An exposed β-strand beside a pair of helices poses a mixed chemical problem: a binder must satisfy the strand's backbone hydrogen bonds while covering nearby aliphatic and aromatic side chains and accommodating the polar residues around them. The target here, a CMP/dCMP-type deaminase domain-containing protein, presents such a site.

The target sequence is: MGPEERATATMYTSGEHCAMCAAAHAWVGLGRVVFVASVEQLAGWQKEFRDEDGSSGGEMPVAPLPIRVIAPGIPVHGPVPELEEQIKDLHRQWAKNRDDFRG

The starting design, a 74-residue minibinder, is: QSSIRVDLLARKDGDRDEVYVVAHDGDNVSVFRVDLDDDGFVAFQLREDAVDSELMRLMLRTVLRLRDEVMAQQ

Structure prediction before any mutation:
């Protein structure tokens, strides 16, 4: 895929890029990103699920900054409220199934 | 990053779609190419990992719904 093709591609994702992925997206020259859940929502859900599990650890080593702060040139659409609960439920299931989560 | 997500990279090229899917569950990654016409312009690469396929299939359906809604709006 050449540079012009990458720039016209759209990435649809369940969750907004973290800082590392946003930087990589920008350096590669990919086009628009459309996400269901924002990185702020994801960070909040992770904390919520840790609290339900009784864990006191596991804080993120990277600030949950939005793509617009990291790479302002990336066209961004999201979050999508209509799909929020579906994605949150899947993240909750994943967190529970990972029985090795510890604080 | 340590999270679960599905990324679907789509390019609208005339009357054809080129779709790549990457599924992440923290430590594991699966990569798929979804191409109805086999009209790839780059060698297709598939990478299989020990991803929880049940949860990832449900998440992929949600992301495909997102794409369909956006494409329906143009």
């Amino acid at each position: 895929m050449g540079p012009e093709e990458r720039a016209t591609a759209t990435m649809y994702t369940s969750g907004e890029h973290c800082a590392m992925c946003a930087a990589a997206h920008a350096w590669v020259g990919l086009g628009r990103v459309v996400f269901v859940a924002s990185v702020e929502q994801l960070a909040g859900w992770q904390k919520e699920f840790r609290d339900e599990d009784g864990s006191s650890g596991g804080e993120m080593p990277v600030a949950p900054l939005p793509i617009r702060v990291i790479a302002p040139g990336i066209p961004v659409h999201g979050p999508v409220p209509e799909l929020e609960e579906q994605i949150k439920d899947l993240h909750r299931q994943w967190a529970k199934n990972r029985d090795d989560f510890r604080g | 990053q340590s999270s679960i997500r599905v990324d679907l990279l789509a390019r609208k090229d005339g009357d054809r779609d080129e779709v790549y899917v990457v599924a992440h569950d923290g430590d594991n990654v699966s990569v798929f190419r979804v191409d109805l016409d086999d009209d790839g312009f780059v060698a297709f690469q598939l990478r299989e990992d020990a991803v929880d396929s049940e949860l990832m299939r449900l998440m992929l359906r949600t992301v495909l719904r997102l794409r369909d809604e956006v494409m329906a709006q143009q």

All structures and binding effects described here are predicted by computation, not measured in a laboratory.

In the starting model, the binder's first strand pairs with the target, its Val6, Leu8 and Ala10 making backbone hydrogen bonds to target Ser14, Tyr12 and Thr10, respectively. The binder's second helix lies across target Tyr12 and a helical surface running from Leu83 to Trp94. Each round edits the current lead, the best design so far.

The first round pairs S2W with R67G, and predicted binding goes down sharply. Binder Ser2 originally only grazes target Gln46, while binder Arg67 rests against target Tyr12; the variant cannot be placed reliably. Glycine may uncover the tyrosine and destabilize the helix, but the bulky tryptophan could also be responsible.

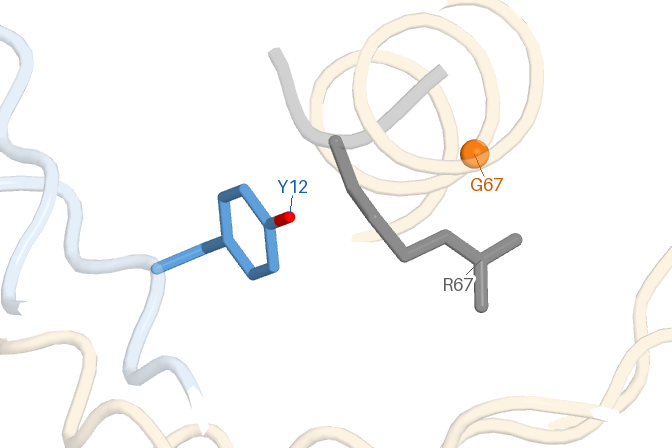
R67G is overlaid on the earlier pose near target Tyr12, with the old side chain in gray, the new residue in orange and the target in blue. Throughout, dashed lines are the polar contacts of just the one model drawn; the text counts only contacts that most of the models share.

The computed affinity of the K12R variant comes out far behind that of the current lead. Binder Lys12, in the first strand, has no consistent target contact, and the variant has no dependable binding mode. The contacts do not explain so large a loss from a charge-preserving edit.

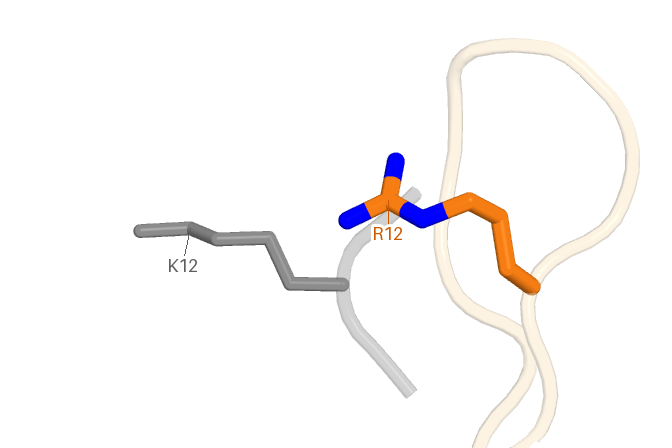
K12R is overlaid on the earlier pose, with no target residue close enough to draw.

Combining D7E and L9V produces looser predicted binding. In the lead, binder Asp7 touches target Met11 and hydrogen-bonds to Thr13, while binder Leu9 lies against target Ala9, Met11 and Leu30. The variant's placement is uncertain. Valine may fall short of that hydrophobic patch, or glutamate may fit poorly beside it.

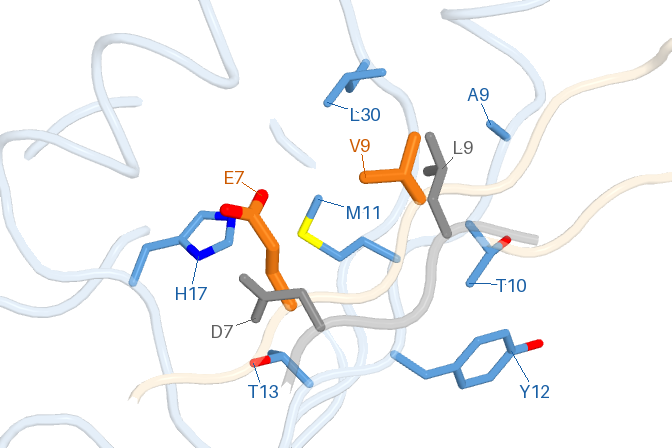
D7E and L9V are superimposed on the earlier pose near target Ala9, Met11, Thr13 and Leu30.

With R5H and L55F, modelled binding drops steeply, and no reliable complex emerges. Binder Arg5 had donated a hydrogen bond to target His17, and binder Leu55 had met target Gln93 and Trp94. Histidine lacks arginine's reach and phenylalanine is bulkier than leucine, so either edit could be at fault.

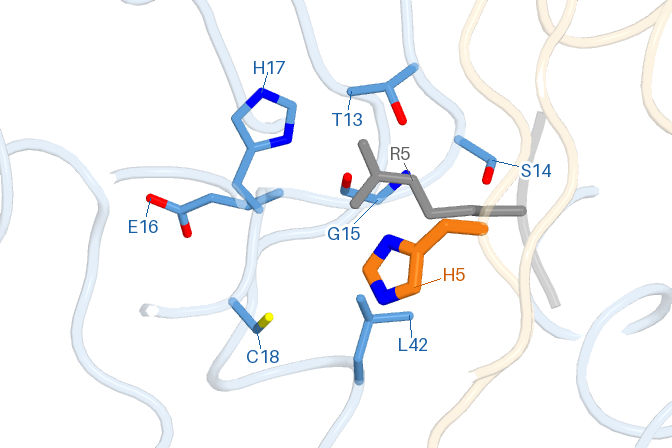
R5H is shown with target Thr13 through Cys18 and Leu42.

The R11F variant falls far behind the current lead in predicted affinity. Binder Arg11 lies against target Glu5 and Ala9, whereas the phenylalanine's contacts cannot be established. A flexible, positive side chain plausibly suits the acidic glutamate better than a neutral ring does.

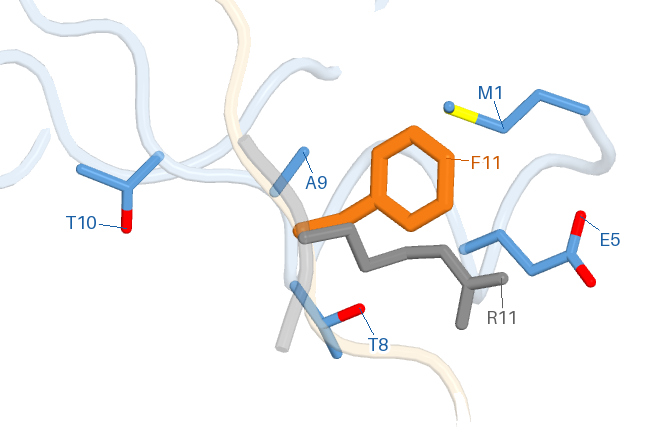
R11F is laid over the earlier pose beside target Met1, Glu5 and Ala9.

R5L together with D25A yields much looser computed binding, with no trustworthy pose. Leucine cannot reproduce the hydrogen bond from binder Arg5 to target His17. Binder Asp25, in the second strand, only brushes target Trp94, although its replacement may still contribute.

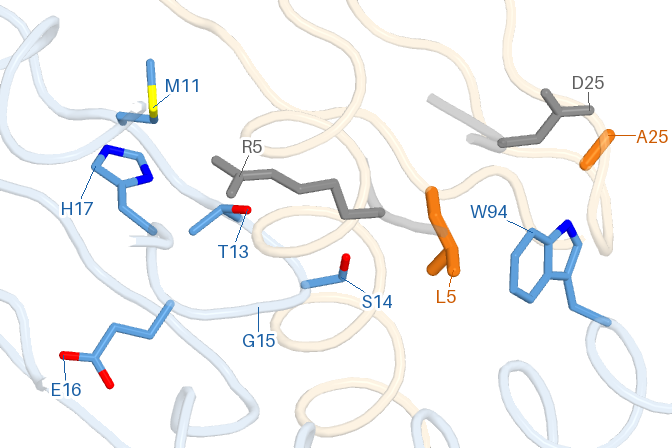
R5L and D25A are overlaid on the earlier pose with target residues including Thr13, His17 and Trp94.

For R5S alone, expected binding goes down. The variant's placement is again unresolved, but this round isolates binder Arg5. Histidine, leucine and serine all appear in losing variants, which suggests that reaching target His17 and its neighbours calls for a long hydrogen-bond donor.

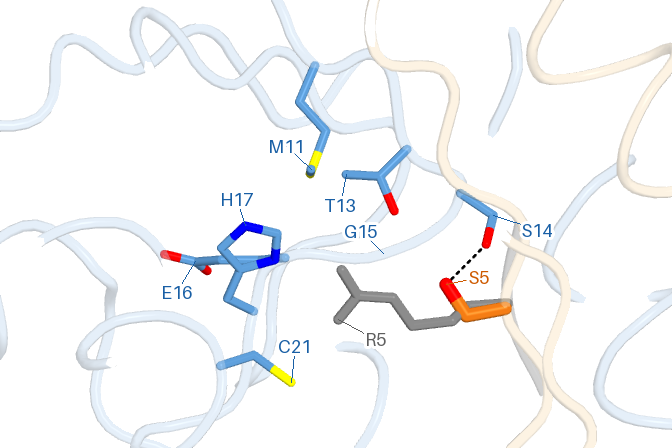
R5S appears beside target Met11, Thr13 through His17, and Cys21.

Set against the current lead, the L66V variant comes out behind in modelled affinity. Binder Leu66 extends from the second helix among target Tyr12, Val34, Phe35, Val36, Val80 and Leu83. The new contacts are uncertain, but valine probably underfills this hydrophobic pocket and is also less suited to a helix.

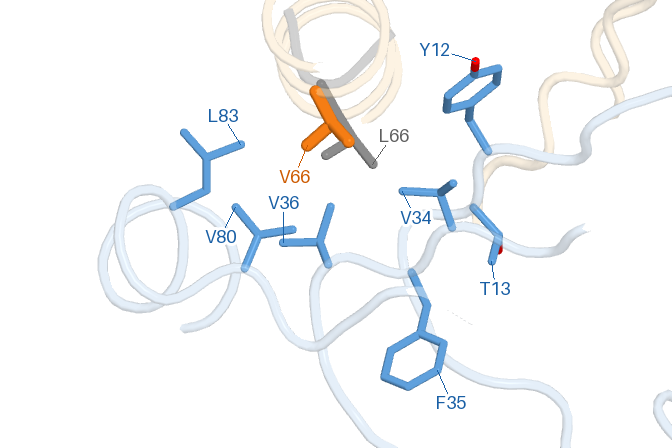
L66V is shown among target Tyr12, Val34, Phe35, Val36, Val80 and Leu83.

Introducing R67Y and E69R produces tighter predicted binding, and this variant replaces the starting design as the current lead. Binder Tyr67 rests on target Tyr12, as the arginine did. Binder Glu69 had no persistent partner, whereas Arg69 reaches target Glu82 and Leu83. Both an aromatic pairing and a charge reversal near a glutamate could help, and this round does not separate them.

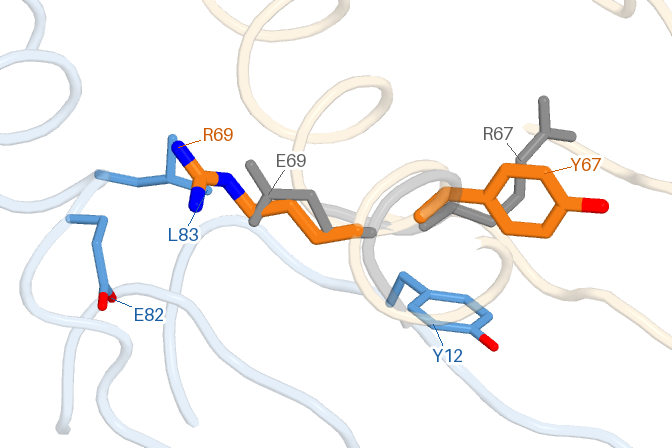
R67Y and E69R are shown with target Tyr12, Glu82 and Leu83.

With I4M and D7M, computed binding stays about level, so neither edit is kept. Binder Met4 touches target His91 and Trp94, where Ile4 in this lead touches only Trp94. Binder Met7 lies against target Met11 and Thr13 without aspartate's hydrogen bond. Nearby, binder Arg5 trades its bonds to target Thr13 and His17 for the backbone of Glu16, and binder Val6 loses its backbone bond to target Thr13. Added nonpolar contact may offset the polar losses.

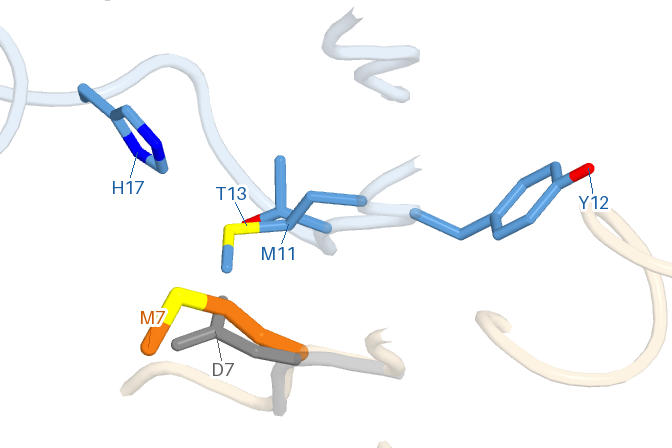
D7M is drawn with target Met11, Tyr12, Thr13 and His17.

The predicted affinity of the variant carrying D7Y and Y67R comes out roughly even, and the lead is unchanged. Binder Tyr7 contacts target Met11, Thr13 and His17, hydrogen-bonding to His17 where Asp7 bonded to Thr13, while binder Arg67 still covers target Tyr12. Binder Arg5 again shifts to the target's Glu16 backbone, binder Ser2 gains a backbone hydrogen bond with target Gln46, and binder Leu9 leaves target Leu30. The tolerated reversion hints that Arg69 matters more than Tyr67 to the earlier gain, although Tyr7 could be masking a loss.

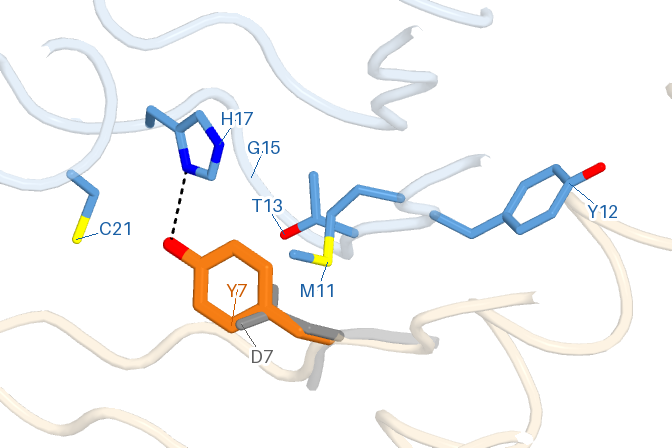
D7Y is shown near target Met11, Thr13, Gly15 and His17.

L8Y combined with L58K gives far looser modelled binding and no well-defined complex. In the lead, binder Leu8 both pairs with the backbone of target Tyr12 and presses against that residue, and binder Leu58 covers target Leu90. Tyrosine may crowd the strand junction, lysine may bring charge onto a nonpolar surface, or both.

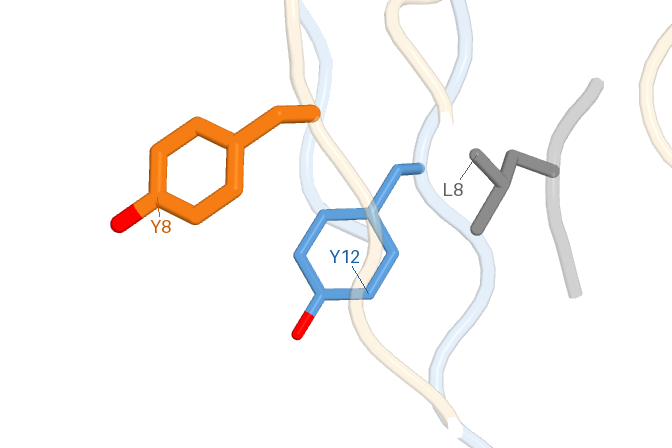
L8Y is superimposed on the earlier pose next to target Tyr12.

On making V70L, predicted binding goes down. Binder Leu70 keeps valine's contact with target Tyr12 and adds Val34, but binder Leu66 loses target Phe35 and Val36. The larger residue appears to gain its contact at the expense of a neighbour's fit in the pocket.

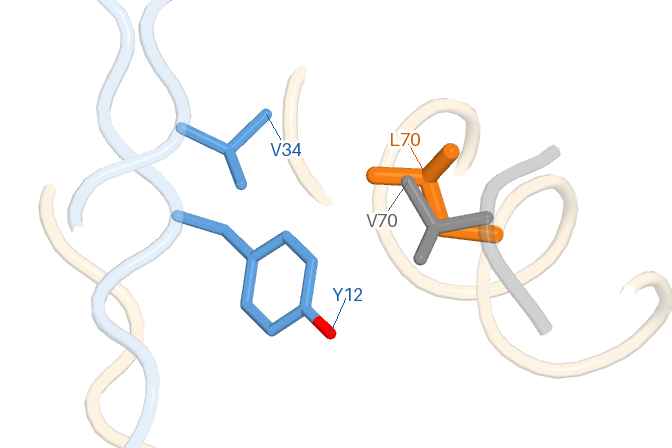
V70L appears with target Tyr12 and Val34.

The expected affinity of the V63L variant trails the current lead by a wide margin. Binder Val63 sits against target Tyr12, Thr13 and Ser14, and the leucine variant cannot be positioned with confidence. The space over the target strand probably leaves little room for a longer side chain.

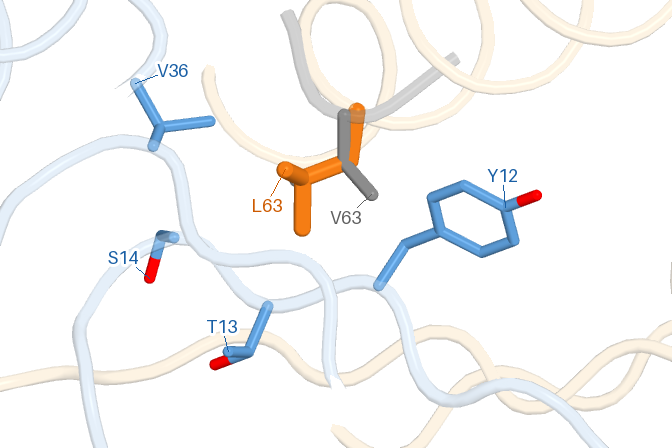
V63L is shown against target Tyr12, Thr13, Ser14 and Val36.

L55R produces tighter computed binding and is carried forward. Binder Leu55 had touched target Leu90, Gln93 and Trp94, and Arg55 retains Leu90 and Trp94. Elsewhere, binder Ile4 gains contact with target Leu90, and binder Thr62 now touches and hydrogen-bonds to target Gln86. Arginine may preserve nonpolar packing through its methylene groups while leaving its charge exposed, letting the helix settle more favorably.

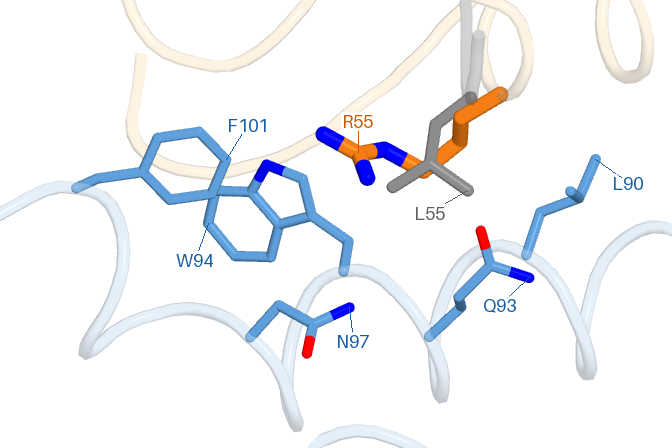
L55R is drawn with target Leu90, Gln93, Trp94, Asn97 and Phe101.

With D13R and D25E, predicted binding goes up, and both edits join the lead. Binder Asp13 had no stable target contact, while Arg13 just grazes target Glu5. Binder Glu25 lies against target Trp94, which Asp25 scarcely reached. Better charge complementarity and longer reach are both plausible causes, but neither is tested alone.

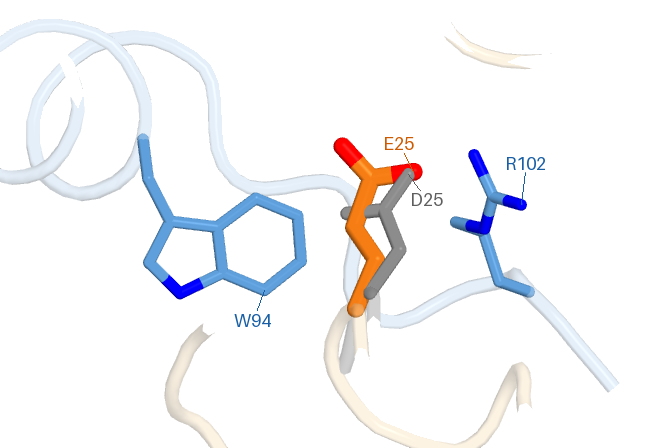
D25E is shown beside target Trp94 and Arg102.

The best design overall carries D13R, D25E, L55R, R67Y and E69R. It is predicted to bind far better than the starting design, and its interface is modelled with confidence.

Its sequence is: QSSIRVDLLARKRGDRDEVYVVAHEGDNVSVFRVDLDDDGFVAFQLREDAVDSERMRLMLRTVLRLYDRVMAQQ

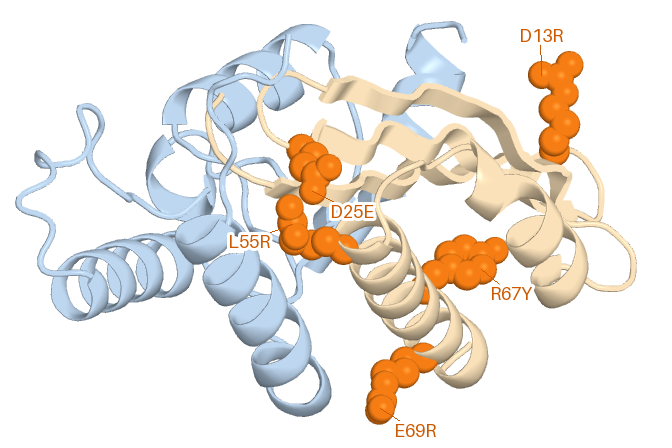
The whole final complex shows the target in pale blue and the binder in pale orange, with side chains that differ from the start as orange spheres.

For this target, the predictions favor a binder strand that pairs through positions 6, 8 and 10 with the target backbone, flanked by long, positive side chains. In the final model, binder Arg5 hydrogen-bonds to target Thr13, His17 and the Gly15 backbone, and binder Arg11 forms a salt bridge with target Glu5. Binder position 7 seems more permissive, accepting methionine or tyrosine in paired edits.

On the binder helix, the predictions favor closely sized hydrophobic residues around target Tyr12: valine at 63 and 70, and leucine at 66. At the rim they favor long, charged side chains, most clearly binder Arg55, which in the final model lies on target Leu90 and Trp94 and hydrogen-bonds to Gln93. Support for binder Arg13, Glu25 and Arg69 comes only from paired edits. The changes to avoid, on these predictions, are shortening binder Arg5 or Leu66, replacing Arg11 with a nonpolar ring, enlarging Val63 or Val70, and exchanging Lys12 for arginine, conservative though that edit looks.